Q: The target is the Vibrio sulfur relay protein TusB: MLHIIKTIDAIEDSLLFSHLDDQFILVEDAVYGLISQKVLNGPIKDHLDHCYALAQDVQARGLDVQSIFKSQLVDFDAFVGLTEMHIQTMTWE

The starting minibinder is: RRRLISFLNRADEPLRPYVERGSIPADEIRSIFRNVRRRWKERLEANAGNPEMTEAELDAAIDEYRDRLASIADAVAAA

A: All structures and binding changes here come from a model's predictions for each variant, not from measurement.

Q: Would L15Y hurt the binder's grip?

A: Yes, predicted binding weakens sharply, so the starting sequence stays the working design. Leu15, in the binder's first helix, rests against target Phe76 and Val80, while the tyrosine variant finds no reliable placement. This greasy patch may need leucine's particular shape.

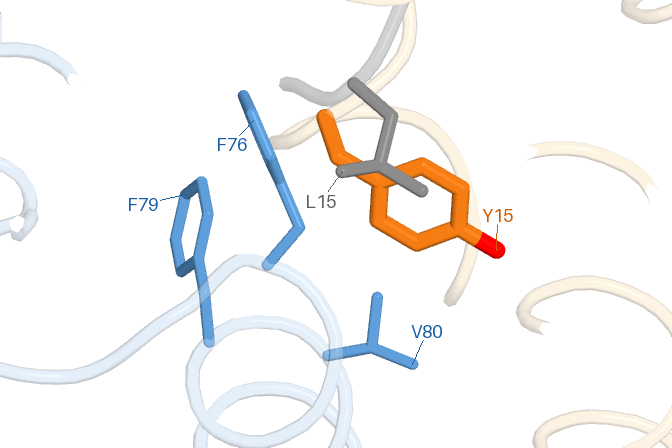
L15Y, with the old side chain gray, the new one orange, and target Phe76, Phe79 and Val80 blue. In every panel, a dashed line is a polar contact in that particular model; a bond that most other predictions lack is treated as absent in the text.

Q: With E28G and N35R, does it hold on as well?

A: No, far less well in the prediction, so both are dropped. In the second helix, Glu28 grazes target Phe76 and Asn35 hydrogen-bonds to target Asp77. No convincing complex remains; glycine may loosen the helix, or arginine may be too long.

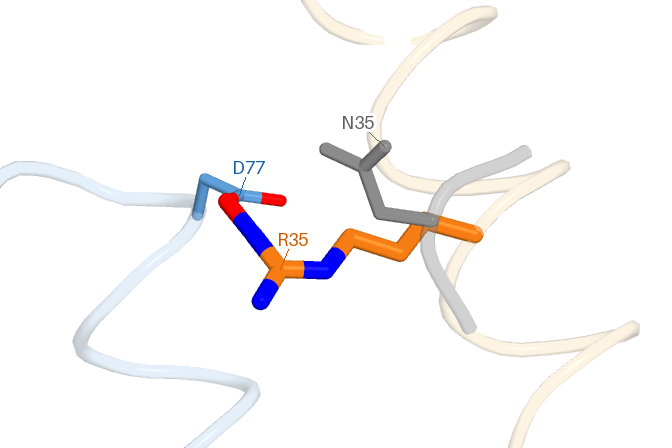
N35R beside target Asp77.

Q: Should I expect S23E with D74E to change binding?

A: Yes, for the better in the model, and this becomes the working design. Loop residue Glu23 keeps serine's hydrogen bond to target Gln56, despite the like charge of target Asp57 nearby. Position 74, in the third helix, makes no lasting contact either way. Binder Trp40 now meets target Glu84, but neither swap can be credited alone.

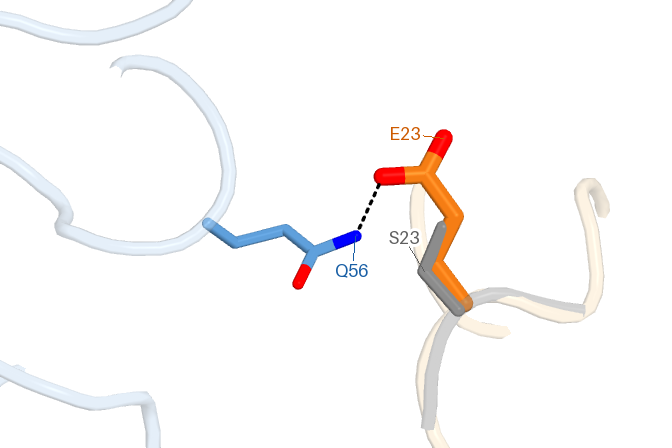
S23E beside target Gln56.

Q: Do R10L and Y18K leave binding better or worse?

A: Much worse, as predicted binding goes, and neither stays. In the first helix, Arg10 hydrogen-bonds to the target backbone at His86 and Ile87, while Tyr18 lies against target Leu54 and Phe76 and bonds to Asp57. Leucine's side chain cannot hydrogen-bond and lysine has no ring, which may be why no clear binding mode emerges.

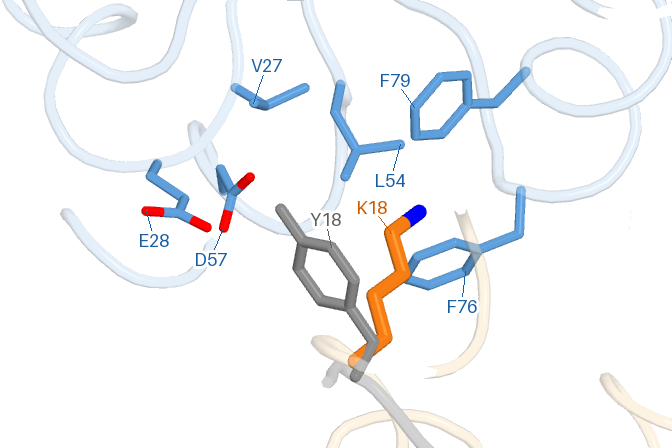
Y18K, overlaid on the earlier pose, near target Leu54, Asp57 and Phe76.

Q: How would you rate A11V?

A: Beneficial, the model suggests, and it is kept. Alanine, in the first helix, only skims target Val80 and Thr83, whereas valine nestles against Val80, probably filling spare hydrophobic space. Binder Arg10 gains a hydrogen bond to target Thr89, and binder Leu15 trades target Val80 for Phe79.

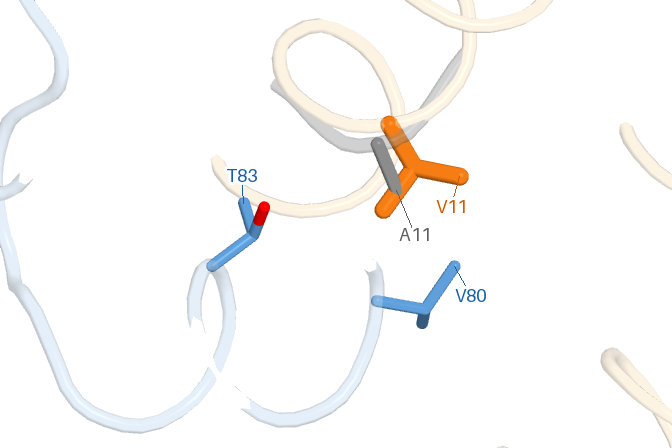
A11V beside target Val80 and Thr83.

Q: What happens if I introduce E13D and P14A?

A: Predicted binding stays about level, so the working design stands. In the first helix, Asp13 gives up glutamate's faint contact with target Thr91, and Ala14 keeps proline's contact with target Phe79 but loses Ile4. Those contacts seem dispensable here.

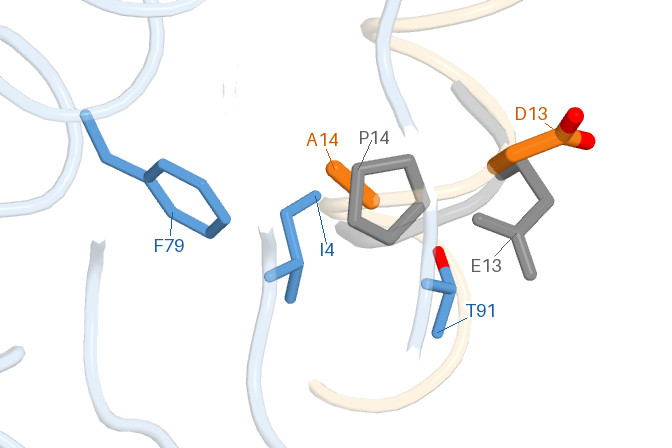
P14A and E13D with target Ile4, Phe79 and Thr91.

Q: Would I24M with I32L hurt the grip?

A: Yes, binding is expected to weaken, so both are set aside. Loop position 24 touches target Phe76 either way. In the second helix, Leu32 keeps target Phe76 and Val80 but loses Asp77, and binder Arg10 loses its bond to target Thr89. Shape may matter beyond greasiness alone.

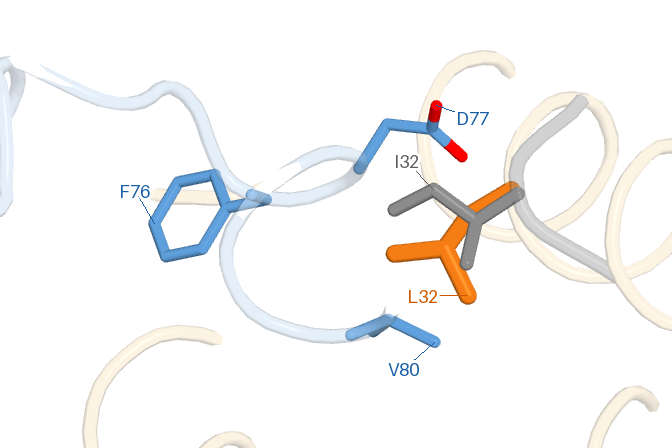
I32L with target Phe76, Asp77 and Val80.

Q: Does a variant with V11L and Y18D hold on as well?

A: No, its predicted hold is far poorer, and it is discarded. Val11's contact with target Val80 and Tyr18's with target Leu54, Asp57 and Phe76 give way to an uncertain placement. Leucine may crowd the site, or aspartate may repel Asp57.

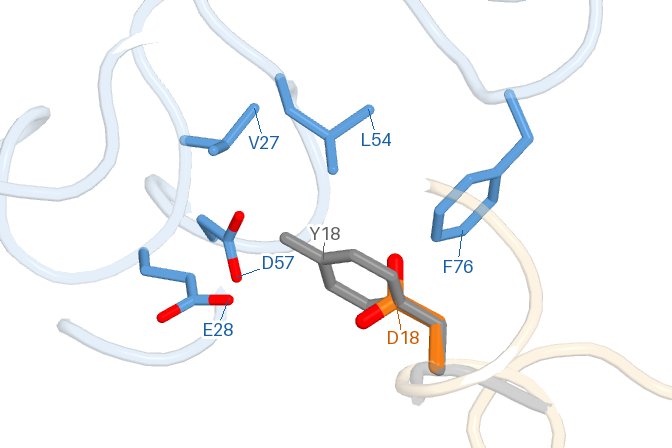
Y18D, overlaid on the earlier pose, near target Leu54, Asp57 and Phe76.

Q: Should L15M with E28S leave binding intact, or change it?

A: Change it, much for the worse in the model, so neither is kept. Binder Leu15 sits against target Phe76 and Phe79, and binder Glu28 brushes Phe76; the variant has no dependable fit. Flexible methionine may replace leucine poorly, though serine could contribute.

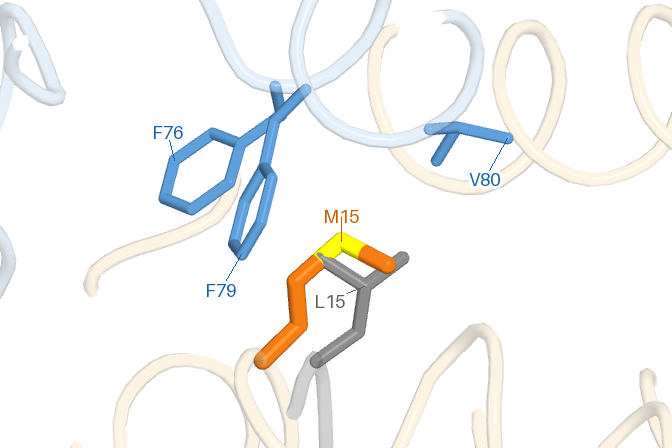
L15M with target Phe76, Phe79 and Val80.

Q: Is binding better or worse with M53A?

A: Far worse, by prediction, so methionine stays. This loop residue has no steady contact with the target, so contacts don't explain why the complex becomes uncertain. It might support the binder's own fold.

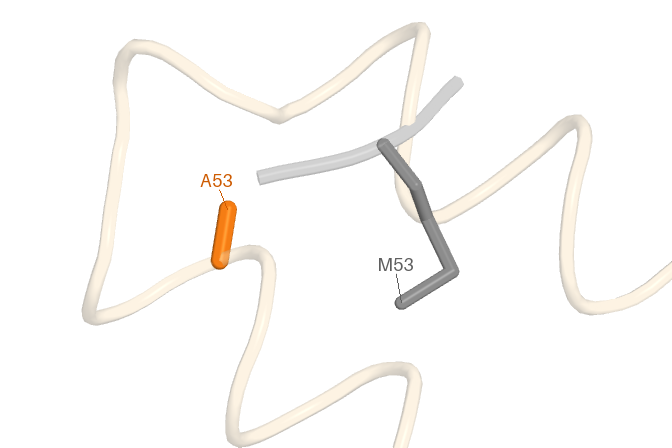
M53A, overlaid on the earlier pose, with no target residue close enough to draw.

Q: How do P14A and E28L rate together?

A: Most likely very harmful to modelled binding, and both are dropped. Binder Pro14 meets target Ile4 and Phe79, and binder Glu28 skims target Phe76, but the variant cannot be placed reliably. P14A is tolerated alongside E13D, which casts suspicion on E28L without isolating it.

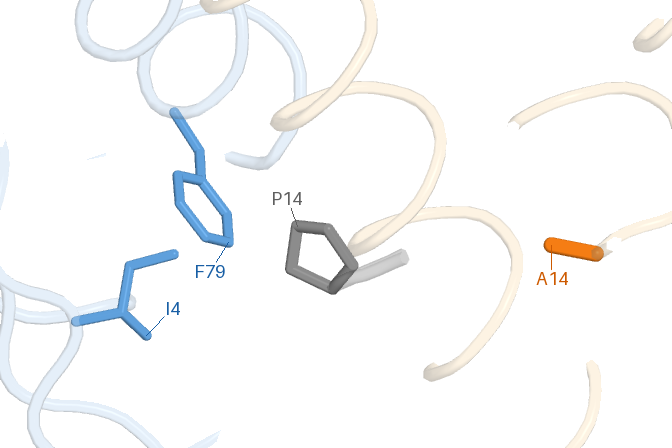
P14A, overlaid on the earlier pose, near target Ile4 and Phe79.

Q: What happens with S6N and E45A?

A: Predicted binding increases, and both join the working design. In the first helix, Asn6 loses serine's light touch on target Ile87, while position 45, in the second, makes no steady contact either way. The contacts leave this gain unexplained.

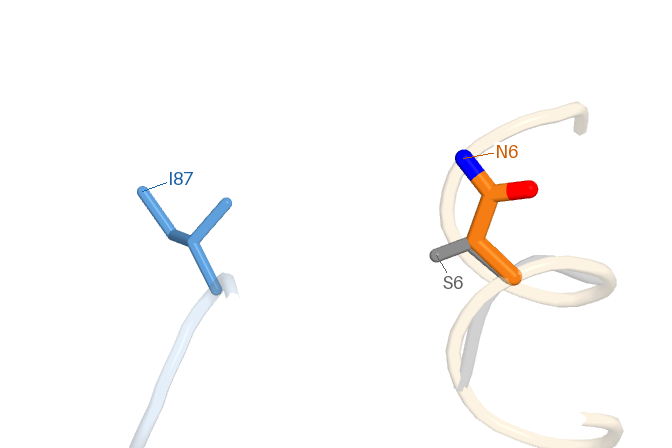
S6N near target Ile87.

Q: Would F7W with E23I hurt the grip?

A: Yes, computed binding weakens, so neither carries forward. Trp7, in the first helix, keeps phenylalanine's contacts with target Val80, Thr83 and Glu84 and adds a hydrogen bond to Thr83. Ile23 leans on target Gln56 and Phe76 but forfeits the Gln56 hydrogen bond, and binder Trp40 loses one to Glu84. The losses may outweigh the additions.

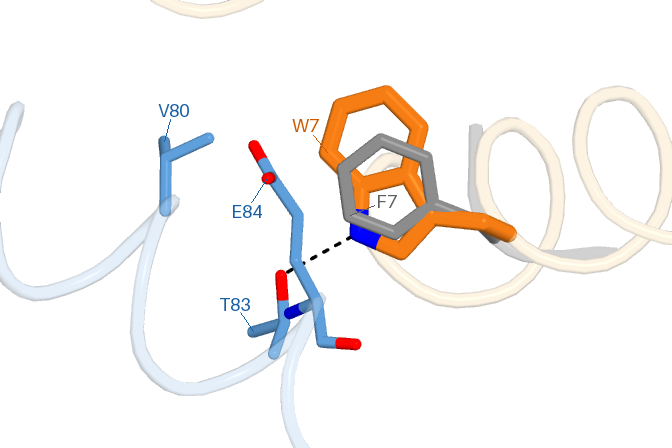
F7W with target Val80, Thr83 and Glu84.

Q: With Y18F and E23Q, does it hold on as well?

A: No, far less well in the model, so the working design stands. Phe18 still meets target Leu54 and Phe76 but, lacking the hydroxyl, loses the bond to Asp57. Gln23 merely grazes target Gln56, where glutamate hydrogen-bonds. Either lost bond could matter, and this round cannot separate them.

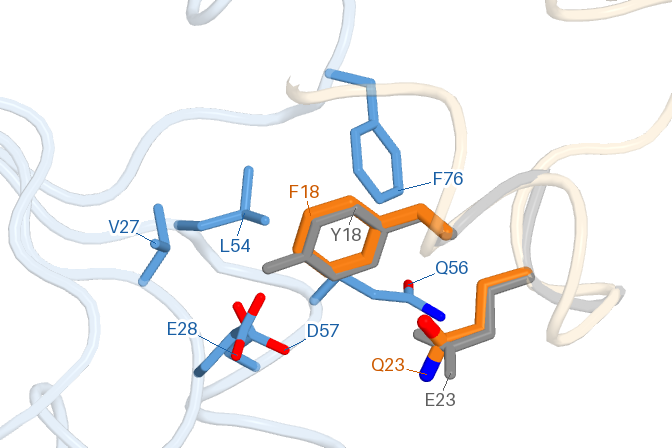
Y18F and E23Q with target Leu54, Gln56, Asp57 and Phe76.

Q: Should I expect R1P with G49D to change binding?

A: Yes, the prediction improves, and both are kept. Neither loop position steadily contacts the target, before or after. Binder Phe7 loses target Val80, and binder Arg10 its bond to target Ile87, so the contacts don't account for the gain.

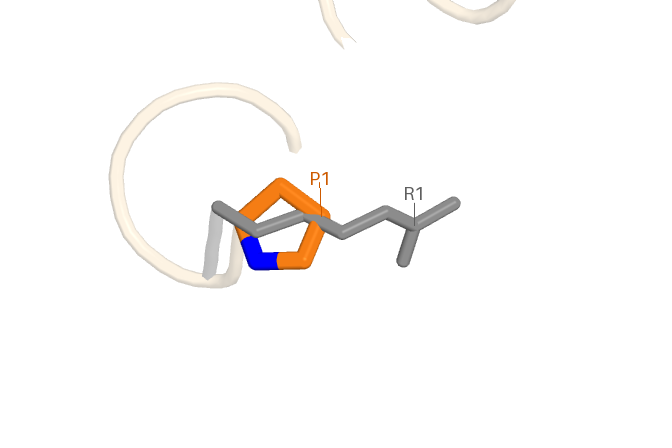
R1P, with no target residue close enough to draw.

Q: Do F7Y and L15N leave binding better or worse?

A: Much worse in the prediction, and both are discarded. Phe7 lies against target Thr83 and Glu84, and Leu15 against target Phe76 and Phe79; the variant has no trustworthy arrangement. Polar asparagine probably suits those rings poorly, though tyrosine may share the blame.

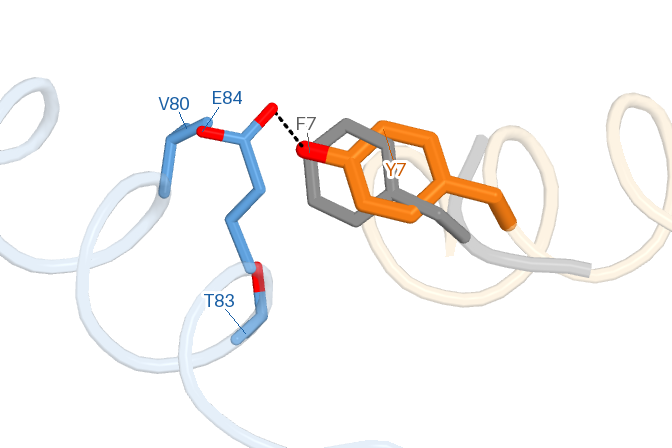
F7Y with target Val80, Thr83 and Glu84.

Q: How would you rate L15S with R43V?

A: Very harmful to expected binding, so neither stays. Leu15 covers target Phe76 and Phe79, while Arg43, in the second helix, only brushes target Glu84. No clear complex emerges, perhaps because small, polar serine leaves the rings uncovered, though valine's part is unknown.

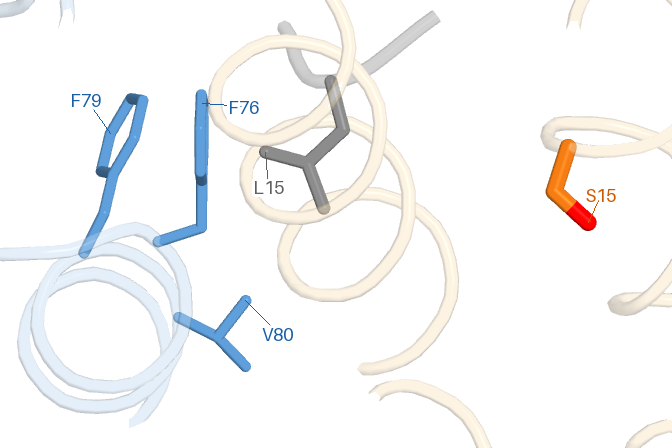
L15S, overlaid on the earlier pose, near target Phe76, Phe79 and Val80.

Q: Which design is best overall?

A: The one carrying R1P, S6N, A11V, S23E, E45A, G49D and D74E. It is predicted to bind far better than the start, with a confidently modelled interface: PRRLINFLNRVDEPLRPYVERGEIPADEIRSIFRNVRRRWKERLAANADNPEMTEAELDAAIDEYRDRLASIAEAVAAA

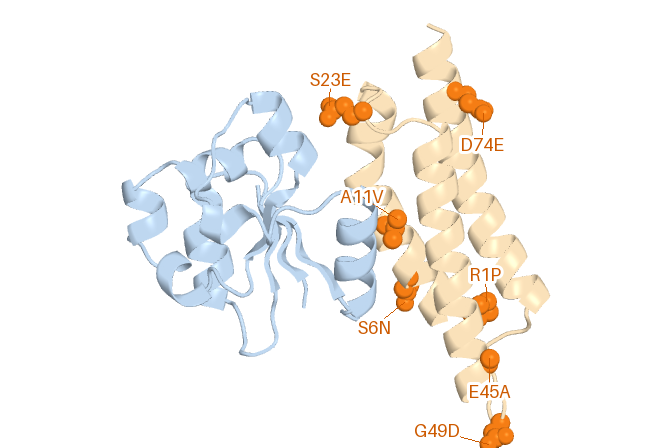
The final complex, with the target pale blue, the binder pale orange and the changed side chains as orange spheres.

Q: What does this target want from a binder?

A: The predictions favor closely fitting hydrophobic side chains over target Phe76, Phe79 and Val80, supplied by binder Val11, Pro14, Leu15, Ile24 and Ile32, with Phe7 against target Thr83 and Glu84. Valine at 11 is the only gain traced to a single swap.

Around that patch they favor polar partners: binder Arg10 for the target backbone at Thr83 and His86, Tyr18 for target Asp57, Glu23 for target Gln56, Asn35 for target Asp77, and Arg39 and Trp40 for target Glu84.

They disfavor tyrosine at binder position 15 and alanine at 53. Every paired swap replacing binder Leu15, Tyr18 or Glu28 also fares far worse, so although the blame there is uncertain, the predictions favor leaving those residues alone.